Interviewer: The target is an acetyltransferase from Eubacteriales, a ribosomal protein N-acetylase, or possibly one domain of it: MYIVNAKAKDIYLENITPLNLKYIFEWYNDEDFKYATGIEKDITFQQLTRNFIEMQRSGEHFLLGIFISSTGEMIGFLKGQIKYCSKVSVWINTLIIDKAFQNKGYGTKAVDLLIDFVKKKSDVSRFYIAVSESNAKGYKFWKSLGFKDYANIEDCMKLEGETTNAIIMYKLV

The starting design is a 72-residue minibinder: GKDDGGLSALNLVKLVRLMIPKLNEANKQKVKDQFEQLEADNAADPNGKHEKAVQEKAKQLLSIVDEYMEQQ

Here is the predicted structure of the unmutated complex.
């Protein structure tokens, strides 16, 4: 795993432990988050555990809890990859904020905190995300963070049994 | 791979294919062999046994393509 320890006044990012997997499991299997995960069918906890173990085998993957600084409550997670070429690039594959904590700026703070951490630790040049063309809320969120359109890939994401286009976005840093 | 919310190997290869035409001719030649190998590796893996390896190669090549686009 790529190791992240990043703290702000109100939230912090930290690599998850096996004790945190139950919260990620619940979010993956929540119908309201299938747009963010891209997973059409429910997963088993055993499948999630195997995927977590596989991610431990590489220094290029990250799976971070988003925690309230004052309480330690896990309110979401960030998942992605760091690529080492001549410069560093980062893929953010999944960002989830629990429903109870949405629309309070926590998603923005979590992404900004990750960007600041990676910039201090490496010669990072850019961040990439993919968002479904049908997810207008997600697109506006990433746009508001300074992400720009990069490409459109036809028929690359599944959403409620239907294939949709993906908008690939990037941010130069 | 597919269960982590990221792009599949197939879709990452599609992305690289979309971006290569934006390079000038000199830079296209610099990445030609690497892209042909990437496509061959993806085509040779219909069962996804090497899904992560193809994803990693595609992301690496995309970073190279983007660096060339910034320079031209």
């Amino acid at each position: 795993m790529y190791i992240v320890n990043a703290k702000a006044k109100d939230i912090y990012l930290e690599n998850i432990t096996p004790l945190n997997l139950k919260y990620i499991f619940e979010w993956y299997n929540d119908e309201d988050f299938k747009y963010a995960t891209g997973i059409e069918k429910d997963i088993t906890f055993q499948q999630l555990t195997r995927n977590f173990i596989e991610m431990q085998r590489s220094g290029e993957h990250f799976l971070l809890g988003i925690f309230i600084s004052s309480t330690g409550e896990m309110i979401g997670f960030l998942k992605g990859q760091i690529k080492y070429c001549s410069k560093v690039s980062v893929w953010i594959n999944t960002l989830i904020i629990d429903k109870a904590f949405q629309n309070k700026g926590y998603g923005t703070k979590a992404v900004d905190l990750l960007i600041d951490f990676v910039k201090k630790k490496s010669d990072v040049s850019r961040f990439y995300i993919a968002v479904s063309e049908s997810n207008a809320k997600g697109y506006k969120f990433w746009k508001s963070l300074g992400f720009k359109d990069y490409a459109n890939i036809e028929d690359c994401m599944k959403l409620e049994g239907e294939t949709t286009n993906a908008i690939i976005m990037y941010k130069l840093v | 791979g597919k269960d982590d919310g990221g792009l599949s190997a197939l879709n990452l290869v599609k992305l690289v294919r979309l971006m290569i035409p934006k390079l000038n001719e000199a830079n296209k030649q610099k990445v030609k062999d690497q892209f042909e190998q990437l496509e061959a590796d993806n085509a040779a893996d219909p069962n996804g046994k090497h899904e992560k390896a193809v994803q990693e190669k595609a992301k690496q090549l995309l970073s190279i393509v983007d660096e060339y686009m910034e320079q031209q």

Where do they meet?

Designer: Mostly on the target's strands and neighboring loops. The binder's first and third helices lie against target Trp91, Tyr128, Tyr150, Ile153 and Ile168, with polar contacts around Gln81, Ser86 and Arg126. Every structure and binding verdict here is computed, with no experiment behind it. Each round makes a replacement in the parent, the best design so far, and is judged against it.

Interviewer: What does M19L do, in the binder's first helix?

Designer: It gives a much poorer predicted binder. Leucine touches target Tyr150, as Met19 does, but binder Leu15 and Leu62 both lose that ring, while binder Asp66 gains contact with target Tyr128. A shorter, branched side chain may fit less easily here and unsettle its neighbors.

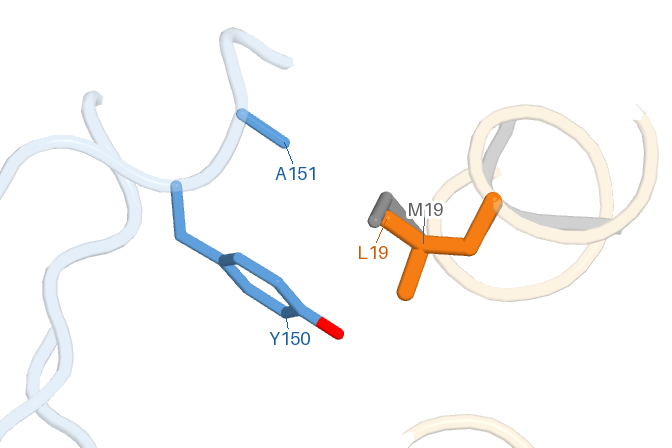
M19L beside target Tyr150 and Ala151, with the old side chain gray, the new one orange and target residues blue. Only one of the repeated predictions is pictured each time, with dashes for its possible hydrogen bonds; only those that persist from model to model count as bonds in the text.

Interviewer: And M19Q, at the same position?

Designer: That design is predicted to bind more tightly and becomes the parent. Gln19 still rests against target Tyr150, and binder Leu62 loses contact with target Trp91, so the contacts don't explain the gain. Plausibly, glutamine keeps methionine's unbranched reach while its polar tip is more comfortable near water.

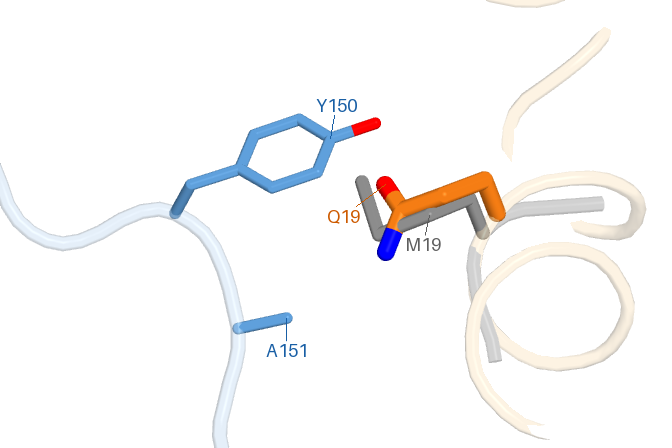
M19Q with target Tyr150 and Ala151.

Interviewer: How does E67L fare, in the third helix?

Designer: It is predicted to bind far more weakly. Binder Glu67 lies against the target's Cys85 and Ser86, hydrogen-bonding to the serine and to the backbone of Ser86 and Lys87. Leucine's side chain cannot form such bonds and only grazes the loop. Binder Gln60 also loses its hydrogen bond to the target's Tyr84 backbone, suggesting that the glutamate helps seat this stretch of helix.

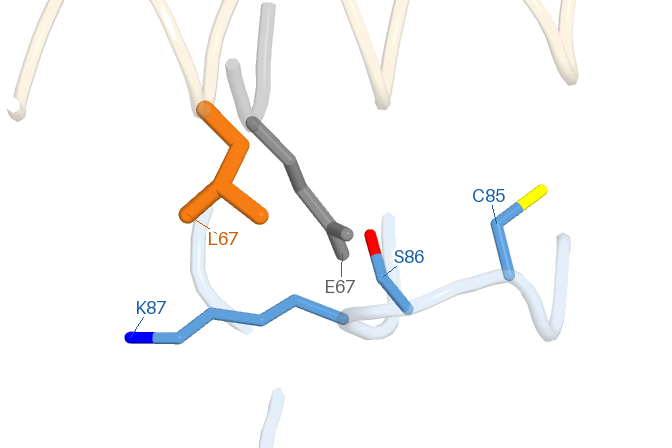
E67L with target Cys85, Ser86 and Lys87.

Interviewer: What about D3E, in the binder's opening loop?

Designer: Predicted binding is about the same, so the parent stays. Asp3 has a salt bridge to target Lys79, whereas Glu3 merely brushes target Ile39 and Ile43. Binder Asp4 picks up a backbone hydrogen bond with Lys79, and Leu62 regains target Trp91, which may offset the loss.

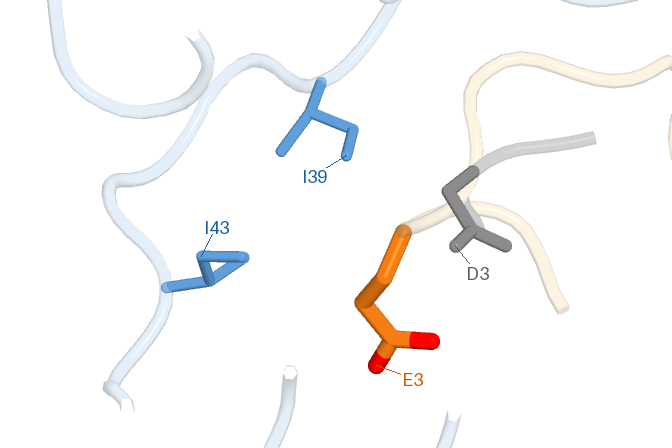
D3E near target Ile39 and Ile43, with the old binder laid onto the new pose.

Interviewer: Back in the first helix, what comes of K22V?

Designer: A poorer predicted binder. Binder Lys22 only skims target Tyr150, and valine makes no lasting contact with the target. So small a loss hardly explains the result. Valine branches close to the backbone and is less at home in a helix, which could contribute.

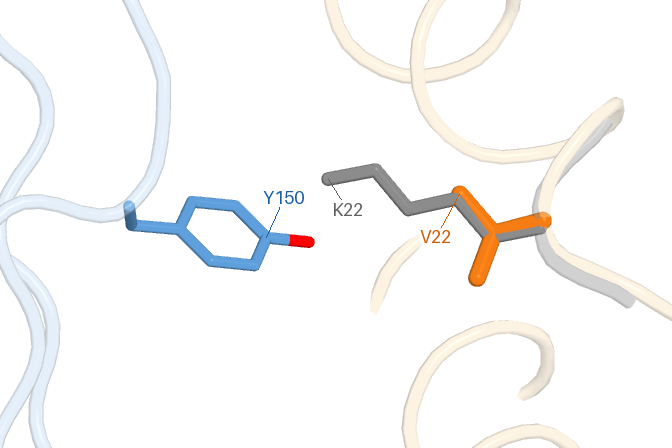
K22V with target Tyr150.

Interviewer: Where does L62M leave the third helix?

Designer: The design is predicted to bind more weakly. Binder Leu62 touches target Tyr128 in this parent, while methionine reaches Trp91 and Tyr150 as well. The wider contact doesn't account for the decline. Perhaps leucine's compact shape suits this aromatic surface better than a flexible chain that has to be held still.

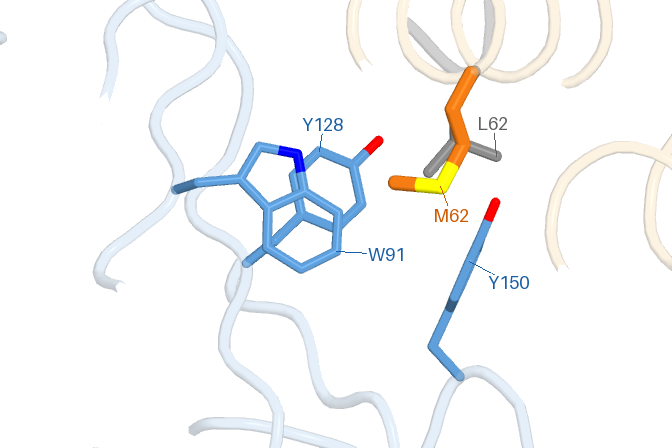
L62M among target Trp91, Tyr128 and Tyr150.

Interviewer: What happens with K2P?

Designer: The binding prediction hardly moves, and the parent is kept. Binder Lys2 has no persistent partner on the target, and proline just brushes target Ile39. Proline restricts the backbone, but this end of the loop seems to tolerate that.

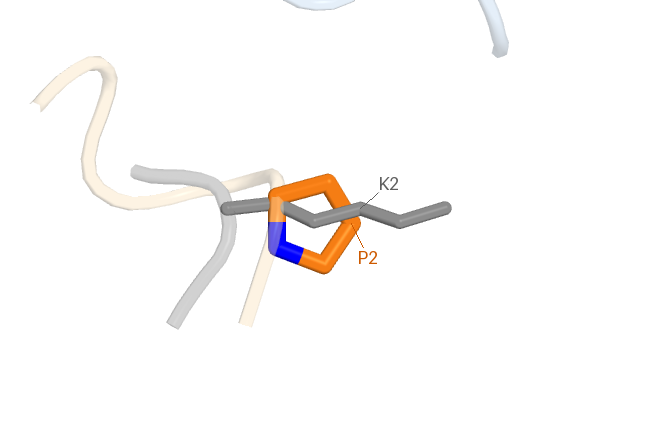
K2P, with no target residue close enough to be drawn.

Interviewer: And E67T?

Designer: It is a poorer predicted binder. Threonine makes only glancing contact with target Ser86, and the glutamate's hydrogen bonds to that loop are gone. As with leucine, binder Lys59 loses its packing against target Gln81, and binder Gln60 its bond to the Tyr84 backbone. Binder Asp4 also loses a salt bridge to target Lys79. I infer that the position needs reach as well as polarity.

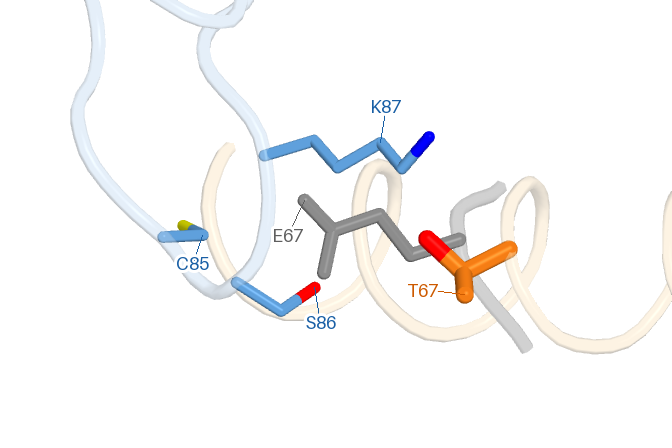
E67T with target Cys85, Ser86 and Lys87.

Interviewer: What is the verdict on Q19D?

Designer: It is predicted to bind much more weakly. Aspartate hydrogen-bonds to target Tyr150 in place of glutamine's packing. Binder Asp66 stops resting against that ring and binder Asp4 loses its salt bridge to target Lys79, though binder Leu7 gains target Cys156. Like leucine, aspartate is short and branched. It may also bring unwelcome negative charge near Asp66, which shares the tyrosine.

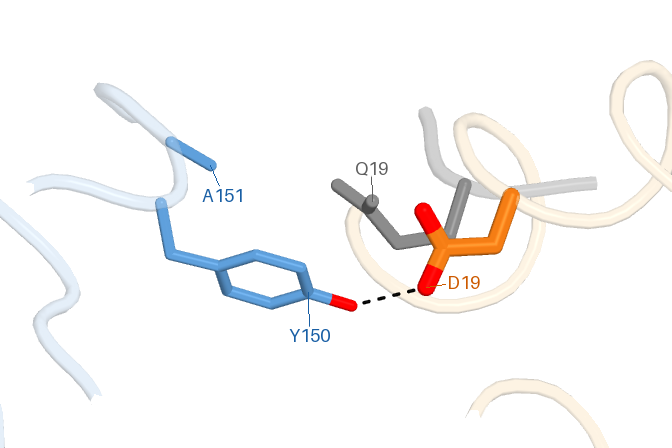
Q19D with target Tyr150 and Ala151.

Interviewer: What does D66Y bring in the third helix?

Designer: A far poorer predicted binder, for which no reliable placement on the target emerges. Binder Asp66 forms a salt bridge with target Arg126 and hydrogen bonds with Tyr128 and Tyr150. The new contacts can't be trusted, but tyrosine removes the charge and is probably too bulky for a spot where a small carboxylate satisfies the surrounding side chains.

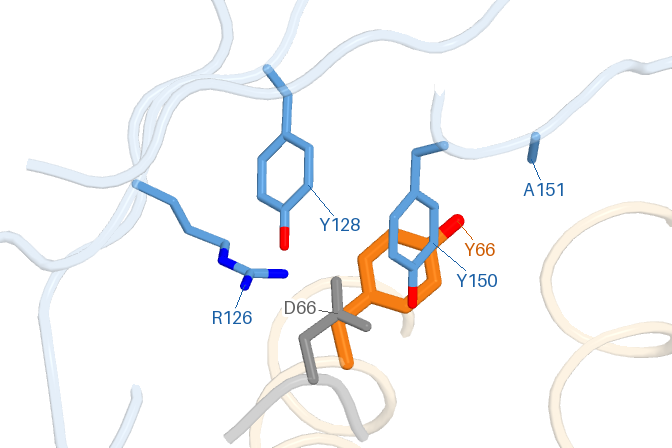
D66Y with target Arg126, Tyr128, Tyr150 and Ala151.

Interviewer: How about K59Y, in the same helix?

Designer: This is a better predicted binder and takes over as parent, with Gln19 retained. Like the lysine, Tyr59 hydrogen-bonds to target Gln81 and lies against Lys83 and Trp91. A ring probably suits those surfaces, and it removes a positive charge beside Lys83.

Other binder contacts shift too. Asp4 trades target Lys79 for a hydrogen bond and packing with His61, and Lys14 gains a hydrogen bond to the target's Glu154 backbone. Leu7 loses target Ala130 and Leu12 loses Trp91, so the benefit may not be purely local.

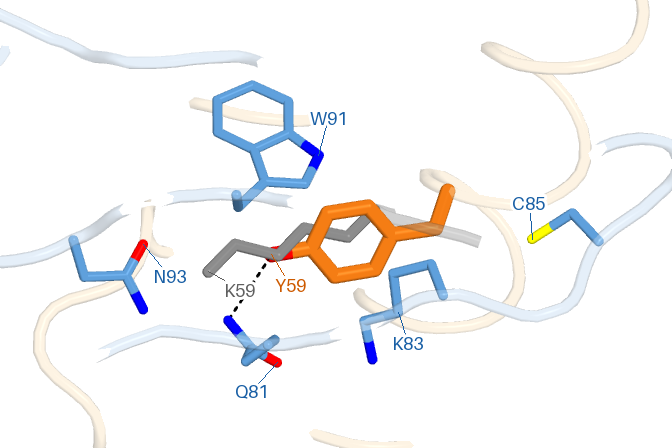
K59Y with target Gln81, Lys83, Cys85, Trp91 and Asn93.

Interviewer: What follows from K14R, in the first helix?

Designer: Predicted binding is essentially level, so Lys14 stays. Arginine keeps the hydrogen bond to the target's Glu154 backbone but gives up lysine's contact with target Ile153. Either long, positively charged donor appears to serve.

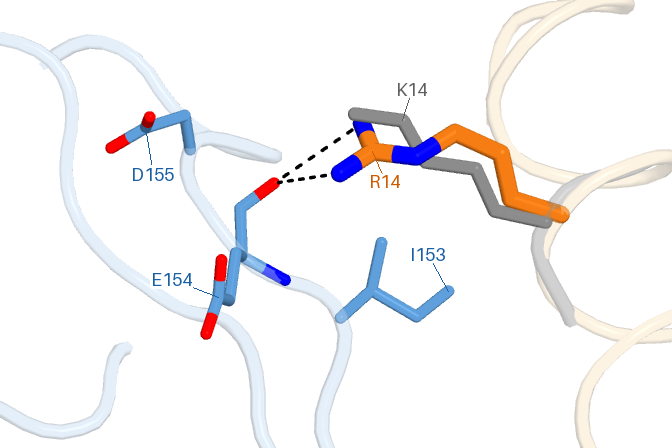
K14R with target Ile153, Glu154 and Asp155.

Interviewer: And D41E, in the second helix?

Designer: There is no real change in predicted binding, and the parent stands. Neither residue keeps any contact with the target, and the charge is the same, so the interface presumably has little to respond to.

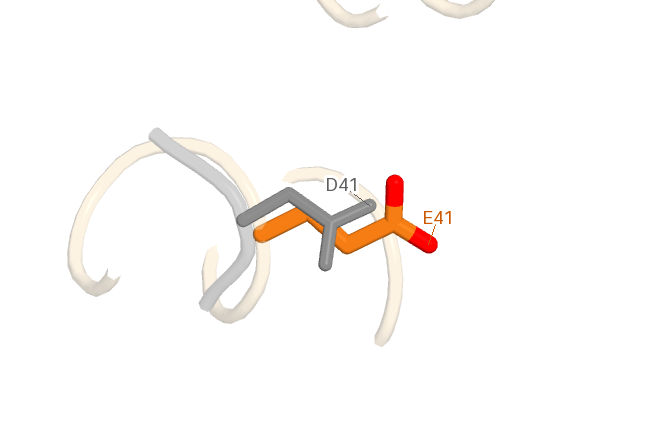
D41E, with no target residue near enough to be drawn.

Interviewer: How does K14F turn out?

Designer: The prediction is for weaker binding. Phenylalanine loses both target Ile153 and the Glu154 backbone bond. Binder Gln60 and Ser63 gain contact with target Cys85, while binder Asp4 loses its packing against His61. Since arginine gives up Ile153 at no evident cost, the hydrogen bond or the charge beside this acidic loop is likelier to matter.

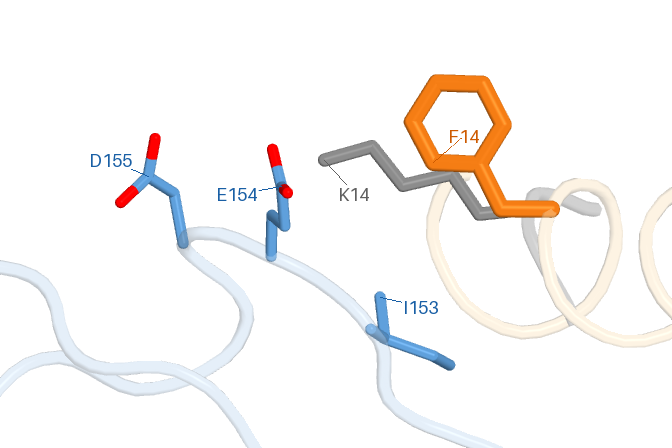
K14F with target Ile153, Glu154 and Asp155.

Interviewer: What about E70D, near the binder's C-terminus?

Designer: It is a comparable predicted binder, and Glu70 is kept. Both acids form a salt bridge with target Arg126. The long, flexible arginine can probably accommodate the shorter partner.

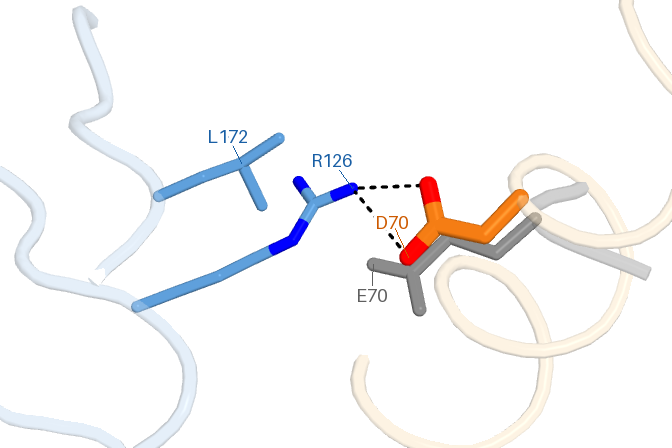
E70D with target Arg126 and Leu172.

Interviewer: What does L7H do in the opening loop?

Designer: That design is predicted to bind more weakly. Binder Leu7 sits against target Trp91 and Ile168, and histidine keeps only the tryptophan. Binder Asp4 loses its hydrogen bonds with target His61 and Asn93, gaining one with Lys79, and Leu62 picks up Trp91. A polar ring seems a poor match for this hydrophobic patch, which may help position the loop.

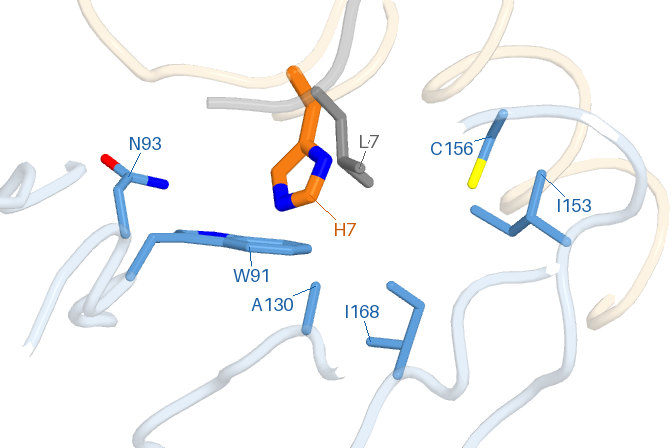
L7H with target Trp91, Asn93, Ala130, Ile153, Cys156 and Ile168.

Interviewer: And Q19R?

Designer: It is predicted to bind about as tightly as the parent, so Gln19 remains. Arginine lies against target Tyr150 and hydrogen-bonds to its backbone, while binder Lys22 loses its own bond to that backbone. Binder Glu70 gains a salt bridge to target Lys87, and binder Ser63 trades its bond to the Lys87 backbone for contact with Cys85. These exchanges may cancel, and the result fits a preference for a long, flexible side chain with a polar end.

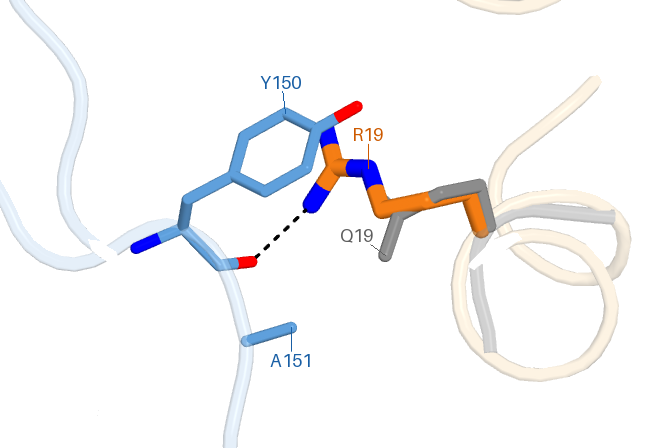
Q19R with target Tyr150 and Ala151.

Interviewer: Which design comes out best overall?

Designer: The one carrying M19Q+K59Y. It is a far better predicted binder than the starting design, and its interface is modelled with confidence.

Its sequence is: GKDDGGLSALNLVKLVRLQIPKLNEANKQKVKDQFEQLEADNAADPNGKHEKAVQEKAYQLLSIVDEYMEQQ

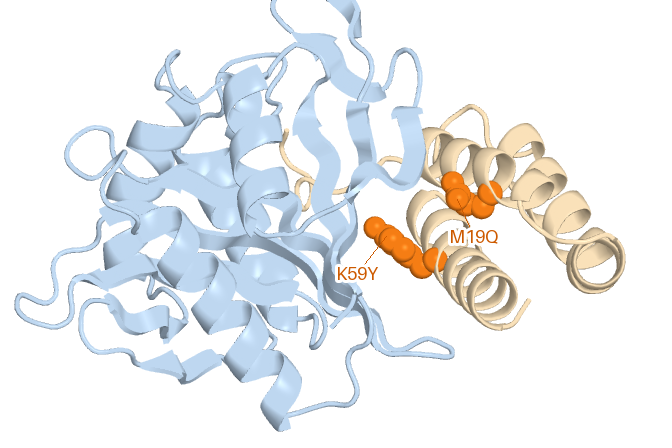
The whole final complex, with the target pale blue, the binder pale orange and the side chains that differ from the start as orange spheres.

Interviewer: So what does this target want from a binder?

Designer: The predictions favor hydrophobic contact ringed by well-placed polar groups. Binder Leu7 and Leu15 cover target Trp91 and Ile168, and Leu62 meets Tyr150, though position 15 goes untested. At binder position 59 they favor tyrosine, which lies against target Lys83 and Trp91 while bonding to Gln81. At 19 they favor glutamine or arginine along target Tyr150.

Around that center, they favor binder Asp66 facing target Arg126, Tyr128 and Tyr150, and Glu67 reaching the Ser86 loop. Position 14 takes lysine or arginine for the target's Glu154 backbone, and 70 takes either acid for Arg126. Binder positions 2, 3 and 41 tolerate the replacements tried.

They disfavor short, branched side chains at binder positions 19, 22 and 67, aromatic rings at 14 and 66, histidine at 7 and methionine at 62. An added contact alone is no reason to expect tighter binding, as Met62 shows.